# Designing a Minibinder Against GM25974: Edits at the Interface

The target is GM25974 from Sophophora, and the binder is a 74-residue minibinder.

Target sequence: MCRAAIELFSSFLLFLIIHNAYSGFEFTNLKCISHNESFSTFEYCFLKAINRTYKYASIKVKLHEVPIKKVKVNFALYQRLNGYKPFLYNVTFDGCKYLLNMKGYPVATYIFNLFAPYSNINHSCPYDHDLIVEKLPFSYINDQMSIILPFPKSSYAFFSEWYSDGIKRVRIECYGTLT

Starting binder sequence: STAEKISILLDLLIFIARNGNGATGSFEPILPEYLARLIRKIERSDPESARELRRKLSEAEKALRALRERRRRQ

Folding the sequences together gives this model.
Amino acid sequence: MCRAAIELFSSFLLFLIIHNAYSGFEFTNLKCISHNESFSTFEYCFLKAINRTYKYASIKVKLHEVPIKKVKVNFALYQRLNGYKPFLYNVTFDGCKYLLNMKGYPVATYIFNLFAPYSNINHSCPYDHDLIVEKLPFSYINDQMSIILPFPKSSYAFFSEWYSDGIKRVRIECYGTLT
Amino acid sequence: STAEKISILLDLLIFIARNGNGATGSFEPILPEYLARLIRKIERSDPESARELRRKLSEAEKALRALRERRRRQ
């Protein structure tokens, strides 16, 4: 093979590496808070690093009072500057209506697509089973963000608050750094 | 699909420009051109989607201009 073909192939590979490798989001902390353990508890909530290229998040919520028929969700994003400041969105929406028809919910759709394939949140209400996000790889999140808003390199916090029947049940705080 | 991912991102950008309650950061000036390049990459394989995505991009650019005007007045 001639040198020109090798150089074109090498340039193409470098281009692919640059586009994929510069999606450098990593979770740095995960906090799960139950507001009433009689209603719901976290069986587990952790980040795990198997090696440099395989890290994941796992969360399991045990529901002690089922079925869950009315769900409200708040998603809020913060950027760390001098303290955590509001960034881009803070939205509240009906989770059951969203899962029936996702149109008109751009923030919810963006966030849901980051975890949905690794979760059993795959049908509309009611819910009568525990809620699981299992071994959600950081690489999957980076792949989904490969068509990316060019966020400033910074630390971020994503907070979600989950309600049933109008009552706060669980809060999940995700902290991460974009490099 | 790539077209679906670009569409979700455009819908998010339009929402943030119209309804956001926080800063948009420094990505506003470069994001429309970046998205235009992505749309061009799929034009030959999916010209119908590319046309629709260009319409959404124009809507997003309009929303971002309106946001900048509102901030300038404050």
């Amino acid at each position: 093979m001639c040198r020109a073909a090798i150089e074109l192939f090498s340039s193409f590979l470098l281009f692919l590496i640059i586009h994929n490798a510069y999606s450098g989001f990593e979770f740095t902390n995960l906090k799960c808070i139950s507001h009433n353990e009689s209603f719901s508890t976290f069986e587990y909530c952790f980040l795990k690093a198997i090696n440099r290229t395989y890290k994941y998040a796992s969360i399991k919520v045990k529901l002690h009072e089922v079925p869950i028929k009315k769900v409200k969700v708040n998603f809020a994003l913060y950027q760390r500057l001098n303290g955590y400041k509001p960034f881009l969105y803070n939205v509240t929406f009906d989770g059951c209506k969203y899962l029936l028809n996702m149109k008109g919910y751009p923030v919810a759709t963006y966030i849901f697509n980051l975890f949905a394939p690794y979760s059993n949140i795959n049908h509309s209400c009611p819910y009568d089973h525990d809620l699981i996000v299992e071994k959600l790889p950081f690489s999957y999140i980076n792949d989904q963000m490969s068509i990316i808003l060019p966020f400033p390199k910074s630390s971020y916090a994503f907070f979600s608050e989950w309600y049933s029947d109008g009552i706060k049940r669980v809060r999940i705080e995700c902290y991460g750094t974009l490099t | 699909s790539t077209a679906e991912k670009i569409s979700i991102l455009l819908d998010l950008l339009i929402f943030i420009a119209r309804n956001g309650n926080g800063a948009t950061g420094s990505f506003e000036p470069i994001l429309p051109e970046y998205l235009a390049r992505l749309i061009r990459k799929i034009e030959r394989s999916d010209p119908e989607s590319a046309r629709e995505l260009r319409r959404k991009l124009s809507e997003a650019e309009k929303a971002l201009r309106a946001l900048r005007e509102r901030r300038r007045r404050q």

No laboratory binding measurement enters this note; structures and outcomes alike are computed.

## The site

The starting design lays two helices and the loop between them against a largely greasy patch of the target. Binder helix 1 supplies K5, I8, L9, L12, F15 and I16. L12 and F15 meet the target's helix residues P106, V107 and Y110, and F15 also reaches V91 on a strand. L9 sits on I148 and L149 in a target loop, while K5 lies against I147 beside them. I16 meets L88 in another target loop, where binder loop residues A23 and T24 also make contact, A23 through a backbone-to-backbone hydrogen bond. From helix 2, F27 covers L88, L149 and P150, and L31 covers L149 and P150.

Each design below is compared with the reference, the best design so far. At first that is the starting design.

## K5R/F15L

Two helix 1 residues change. K5 lies against target I147, and F15 fills a pocket formed by V91, P106 and V107. The double edit is far less likely to bind, by the model, and the reference stays. The binder no longer settles into a reliable position, so there are no new contacts to read. K5R keeps the positive charge and F15L gives up an aromatic ring, but this design cannot say which edit matters.

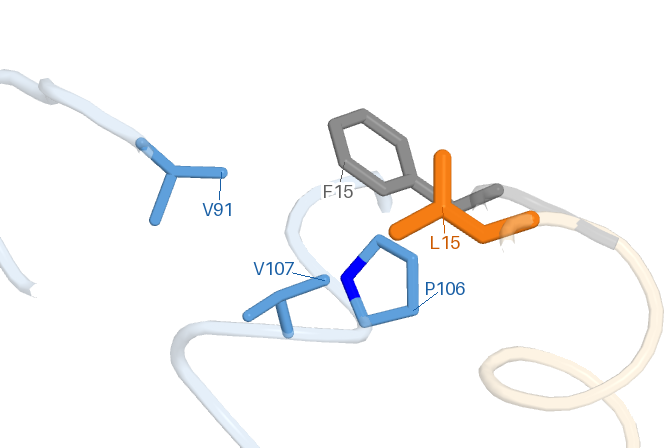
Close-up of F15L with target residues V91, P106 and V107; the old side chain is gray, the new one orange and the target blue. Each close-up shows one of several predicted models, with close polar atoms joined by dashes; the description keeps to bonds found in a majority of the models.

## D11A

D11, on helix 1, makes only slight contact with target P106. By the model, the alanine version is far less likely to bind, and the reference is kept. No dependable placement emerges for A11. The edit removes a negative charge, yet so faint a contact with P106 does not explain so large a loss.

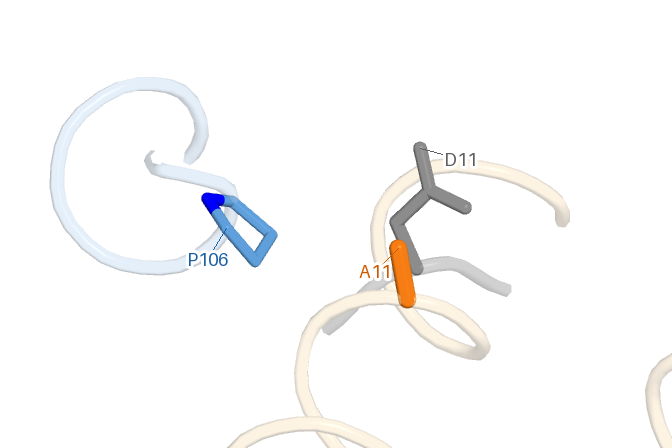
Close-up of D11A with target residue P106.

## L9W

L9 rests on target I148 and L149 from the middle of helix 1. With tryptophan there, the design is about as likely to bind as the reference, by the model, and is not carried forward. W9 keeps L149, gives up I148 and reaches F151. Elsewhere, binder K5 forms a salt bridge with target D143 and F27 also meets F151, while L31 loses L149. These gains and losses may roughly cancel.

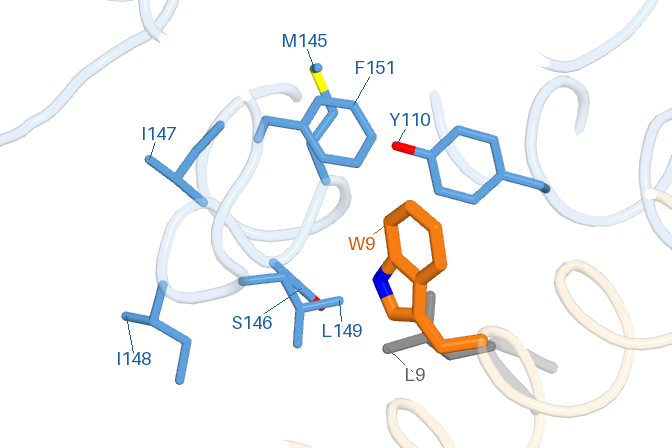
Close-up of L9W with target residues Y110, M145, S146, I147, I148, L149 and F151.

## G25V

G25 lies in the binder's loop, just grazing target F87. The valine design is, by the model, far less likely to bind; the reference does not change. The predicted complex loses its definition, leaving V25 without a trustworthy set of contacts. Valine adds bulk where glycine has no side chain, and the loop may have little room for it.

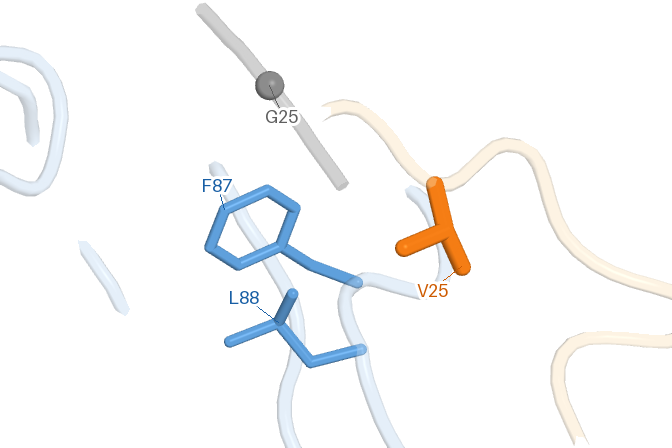
Close-up of G25V, with the variant laid onto the earlier design's pose, and target residues F87 and L88.

## L9V/G25F

This design shortens L9, which covers target I148 and L149, and puts a large aromatic ring at G25, beside F87. It is far less likely to bind, by the model, so the reference remains. Neither new residue has a reliable position. The result fits the idea that added bulk at position 25 is poorly tolerated, but the share owed to L9V stays unknown.

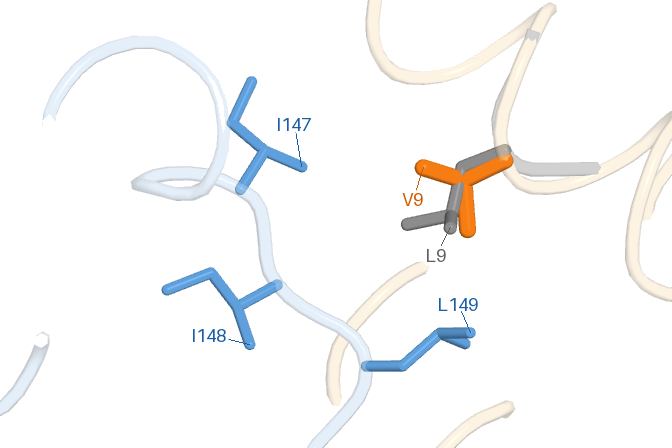
Close-up of L9V, with the variant laid onto the earlier design's pose, and target residues I147, I148 and L149.

## F15L

Here F15 changes alone, giving up the side chain that meets target V91, P106 and V107. By the model this single edit makes the design far less likely to bind, and the reference holds. Again the binder finds no stable placement. Leucine is greasy but smaller and lacks the ring, so it probably fills this pocket less well. The edit is damaging on its own, whatever K5R contributes.

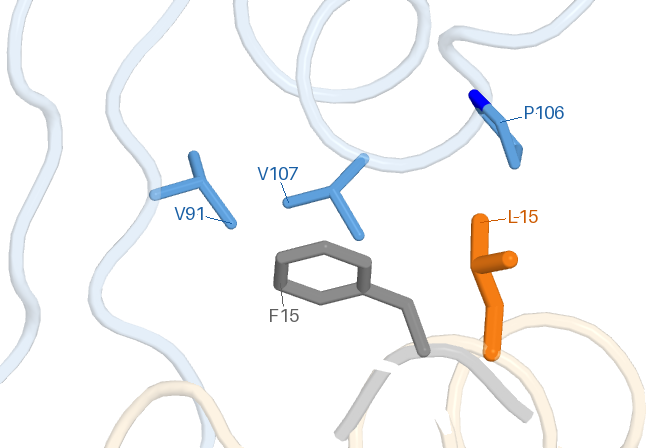
Close-up of F15L with target residues V91, P106 and V107.

## L9Y

L9, covering target I148 and L149, becomes tyrosine. The design is more likely to bind, by the model, and becomes the new reference, carrying Y9. The new side chain stays on I148 but leaves L149. Binder K5 pairs with target D143 and F27 reaches F151, as they do with W9; S26 also gains a hydrogen bond to Q79, and L31 loses P150. Tyrosine combines an aromatic ring with a polar hydroxyl, a mix that may suit this spot better than leucine or tryptophan.

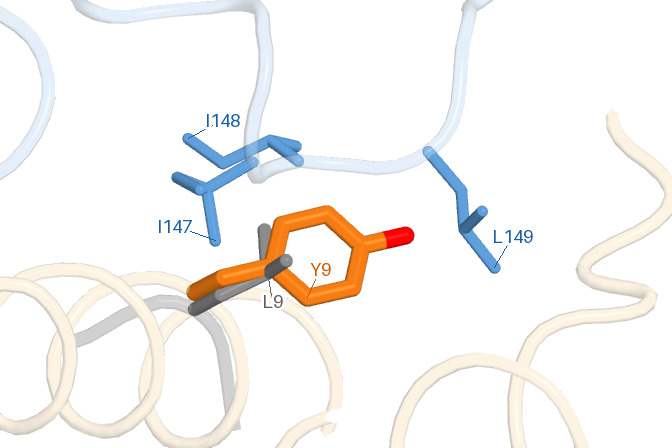
Close-up of L9Y with target residues I147, I148 and L149.

## G20T/Y34R

G20, in the binder's loop, has no lasting contact with the target, while Y34 on helix 2 lies against target I18. Changed together, they give a design that is more likely to bind, by the model. It becomes the reference, now with Y9, T20 and R34. T20 lightly touches L88 and R34 lightly touches I147. Such faint contacts do not account for the gain, nor can it be divided between the two edits.

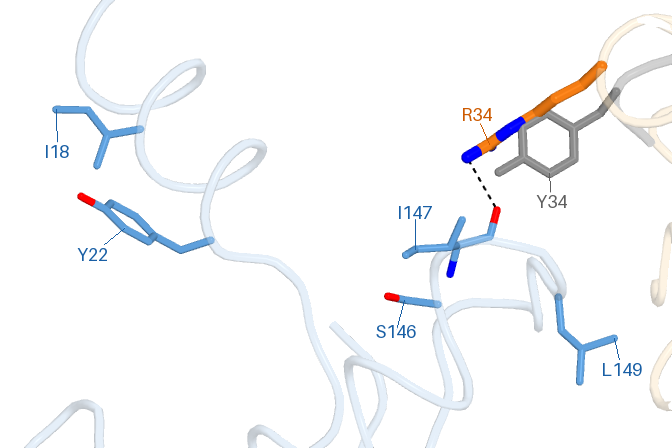
Close-up of Y34R with target residues I18, Y22, S146, I147 and L149.

## I16L/S45T

I16 presses on target L88 from the end of helix 1; S45, far along helix 2, has no steady contact with the target. The pair is far less likely to bind, by the model, and is set aside. L16 still covers L88 and adds Y89, but the backbone hydrogen bond between binder A23 and L88 disappears. Leucine matches isoleucine in size and greasiness but not in shape, which may disturb the neighboring loop. S45T is not ruled out as a contributor.

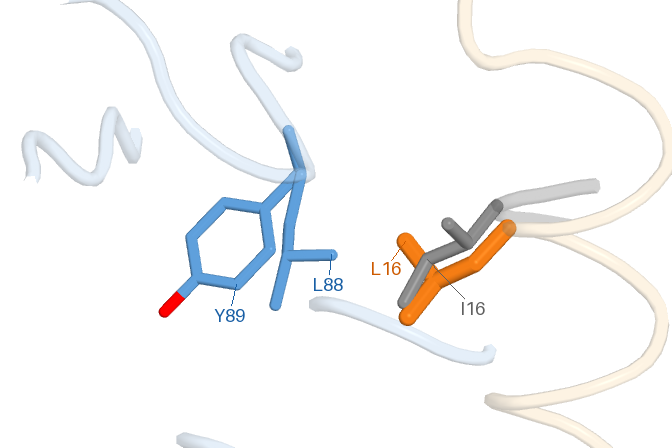
Close-up of I16L with target residues L88 and Y89.

## I16L/I30A

I16 again gives way to leucine over target L88, this time with I30 on helix 2, which has no steady target contact, cut back to alanine. By the model, this design too is far less likely to bind, and the reference stands. L16 keeps L88, and binder L38 picks up I147. Against that, A23 loses its backbone bond to L88, and F27 loses F87 and F151. I16L is common to both failures, which makes it suspect, though it has not been seen alone.

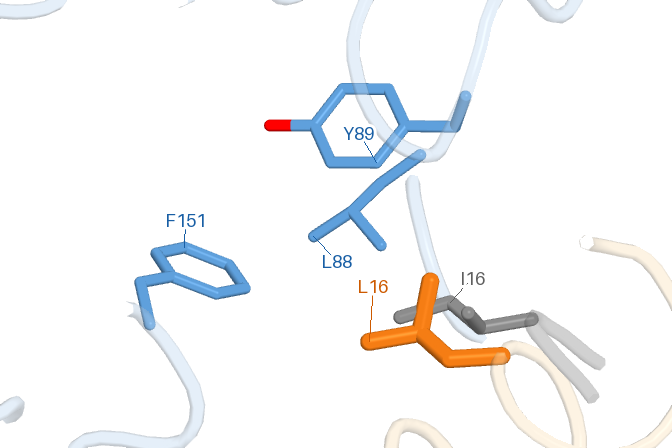
Close-up of I16L with target residues L88, Y89 and F151.

## S26L/L31D

In the current reference, S26 brushes target P152 and L31 has no steady contact. The double edit leaves the design about as likely to bind, by the model, and the reference is retained. L26 brushes F87 and P152, and D31 touches nothing consistently. The A23 backbone bond to L88 and the F27 contact with F87 are lost. A charge at position 31 may cost little here because L31 is not engaged in this reference.

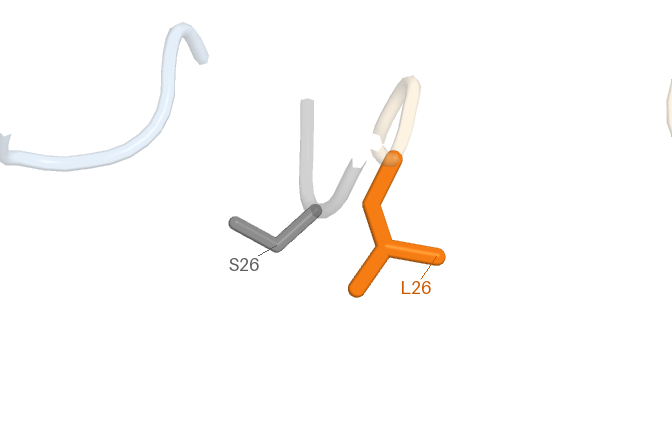
Close-up of S26L, with the old binder laid onto the new pose; no target residue is close enough to be drawn.

## F27I

F27, at the start of helix 2, sits among target F87, L88 and F151. With isoleucine the design is less likely to bind, by the model, so F27 stays in the reference. I27 only skims L149 and P150. Binder Y9 loses L149 and A23 loses its backbone bond to L88, although R34 now rests on I147. Isoleucine is smaller and has no ring, so it probably covers less of this aromatic, greasy surface.

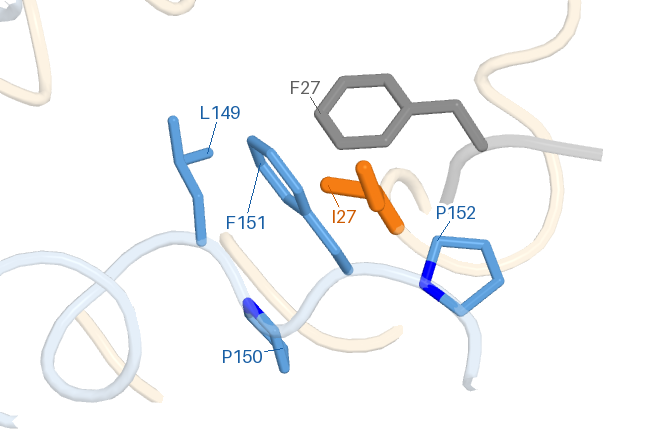
Close-up of F27I, with the old binder laid onto the new pose, and target residues L149, P150, F151 and P152.

## T24Y

T24, in the binder's loop, covers target L88. The tyrosine design is about as likely to bind as the reference, by the model, and does not replace it. Y24 spreads over P86, F87 and L88, while Y9 loses L149. The larger side chain finds more surface, but the loss at Y9 may offset that.

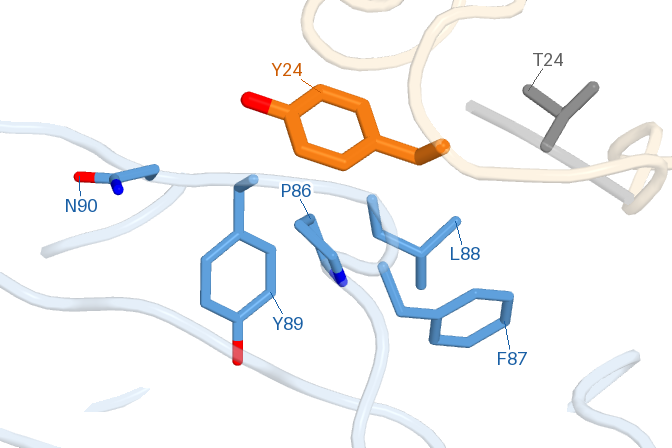
Close-up of T24Y, with the old binder laid onto the new pose, and target residues P86, F87, L88, Y89 and N90.

## I6M/Y9L

I6 grazes target I148 from helix 1, and Y9 covers I148 and L149. Replacing them with methionine and leucine gives a design that is less likely to bind, by the model; the reference keeps both original residues. L9 touches Y110, S146, I148 and L149, and L12 gains L149, while M6 has no steady contact. More contacts do not bring a better prediction here. The loss of tyrosine's polar group may matter, but I6M could share the blame.

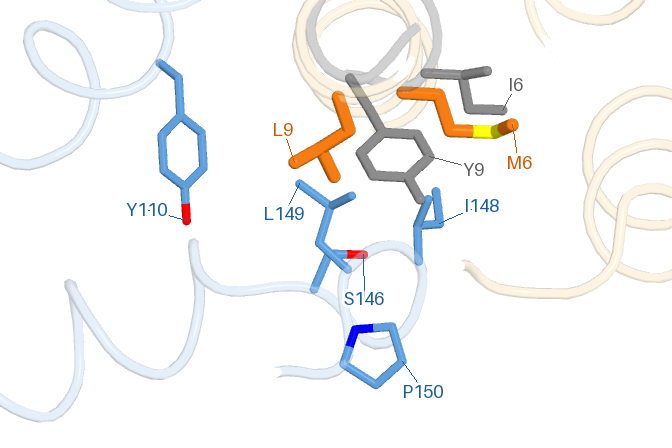
Close-up of Y9L and I6M with target residues Y110, S146, I148, L149 and P150.

## K5Y/D11E

K5 makes light contact with target Q144 and I148, and D11 with P106. The edit to tyrosine and glutamate leaves the design far less likely to bind, by the model, and the reference is unchanged. Neither residue can be placed with any assurance. K5Y removes a positive charge, whereas D11E keeps the negative one on a longer side chain. Which of these does the harm cannot be told.

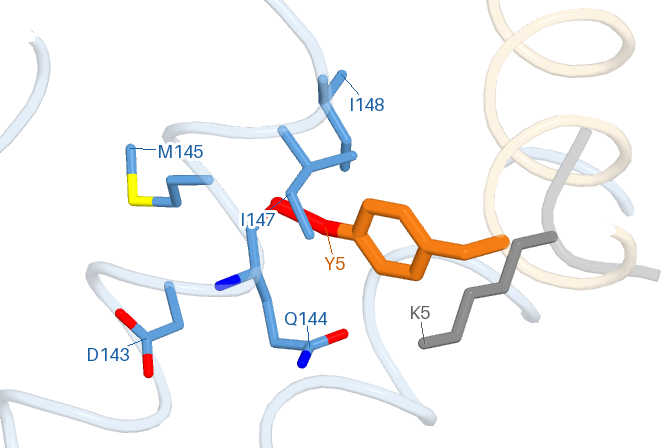
Close-up of K5Y with target residues D143, Q144, M145, I147 and I148.

## E28L/P32A

Both residues are on helix 2, and neither has a steady contact with the target. By the model, the edited design is far more likely to bind. It becomes the reference, adding L28 and A32 to Y9, T20 and R34. The new side chains do not touch the target either, but the whole binder shifts. D11 now rests on P106, A23 gains a backbone hydrogen bond with P86, and F27 gains P150, while I8 loses Y110. The benefit is therefore probably indirect, and it belongs to the pair.

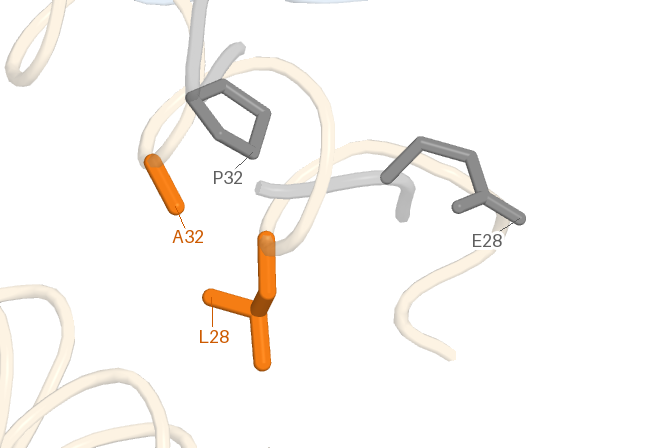
Close-up of E28L and P32A, with the old binder laid onto the new pose; no target residue is close enough to be drawn.

## I30K

In the shifted pose, I30 on helix 2 lies against target P150. Lysine leaves the design about as likely to bind, by the model, and the reference is kept. K30 still covers P150, though F27 loses F87. Lysine's long carbon chain can probably stand in for isoleucine against the proline.

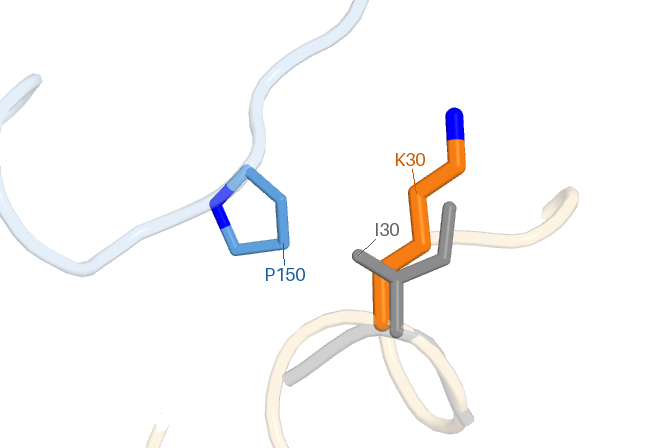
Close-up of I30K with target residue P150.

## L12V/R34E

L12 packs against target V107 and Y110. On helix 2, the side chain of R34 hydrogen-bonds to the backbone of I148 and lies on P150. Changing both makes the design far less likely to bind, by the model, and the reference survives. V12 meets P106 and V107 but not Y110, which Y9 now touches; E34 keeps P150 without the hydrogen bond. A shorter side chain and a reversed charge are both plausible causes, and they are not separated.

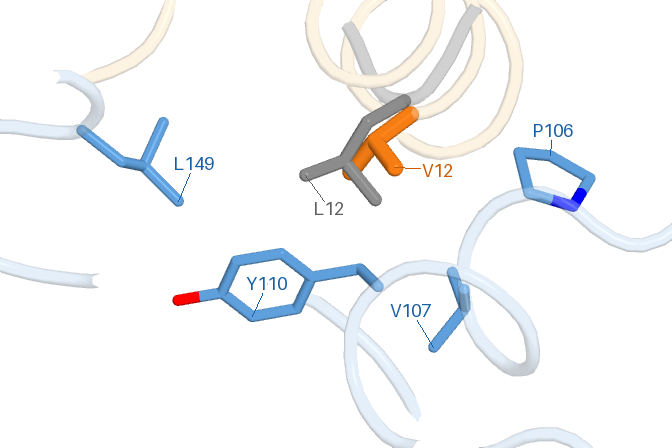
Close-up of L12V with target residues P106, V107, Y110 and L149.

## The final design

The best design is the E28L/P32A one, carrying L9Y, G20T, Y34R, E28L and P32A relative to the start. By the model it is far more likely to bind than the starting design.

Final binder sequence: STAEKISIYLDLLIFIARNTNGATGSFLPILAERLARLIRKIERSDPESARELRRKLSEAEKALRALRERRRRQ

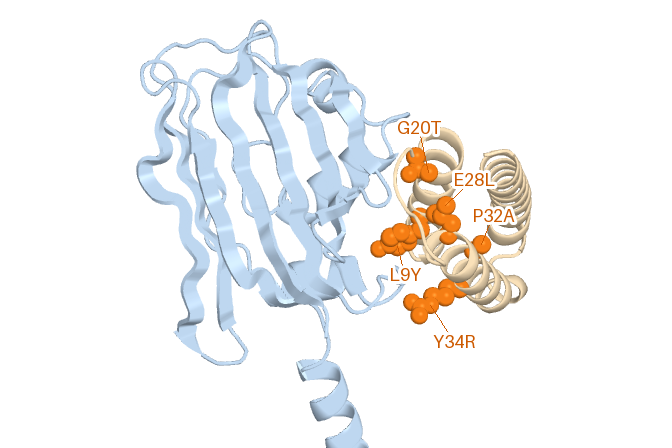
The whole final complex, with the target in pale blue, the binder in pale orange, and the side chains that differ from the start as orange spheres.

## What this target wants from a binder

The predictions favor a greasy helix 1 face with one polar-aromatic position. F15 is the clearest anchor: it fills the pocket of target V91, P106 and V107, and leucine alone is too little there. L12 covers V107 and Y110, and I16 covers L88; keeping both is prudent, although their replacements were only tried alongside other edits. At position 9, tyrosine is favored over leucine, with tryptophan no better than leucine. In the final model Y9 lies on I148 and L149, and its side chain hydrogen-bonds to the backbone of Q144.

On helix 2, a large aromatic at position 27 is favored against F87, L88, L149, P150 and F151. Position 30 accepts isoleucine or lysine beside P150. R34 suits the exposed backbone of I148, but its separate value is unproven. L31 covers I148, L149 and P150 in the final pose; the tolerance for aspartate was seen only when L31 was unengaged, so it is no license to put a charge there now.

In the loop, the predictions favor leaving G25 without a side chain and preserving A23's backbone bonds to P86 and L88. T24 can grow to tyrosine without clear gain. D11 is best left alone, even though its contact with P106 does not explain why alanine is so costly.

Finally, residues away from the target deserve attention: E28L/P32A, as a pair, brings a large predicted gain without either side chain touching it.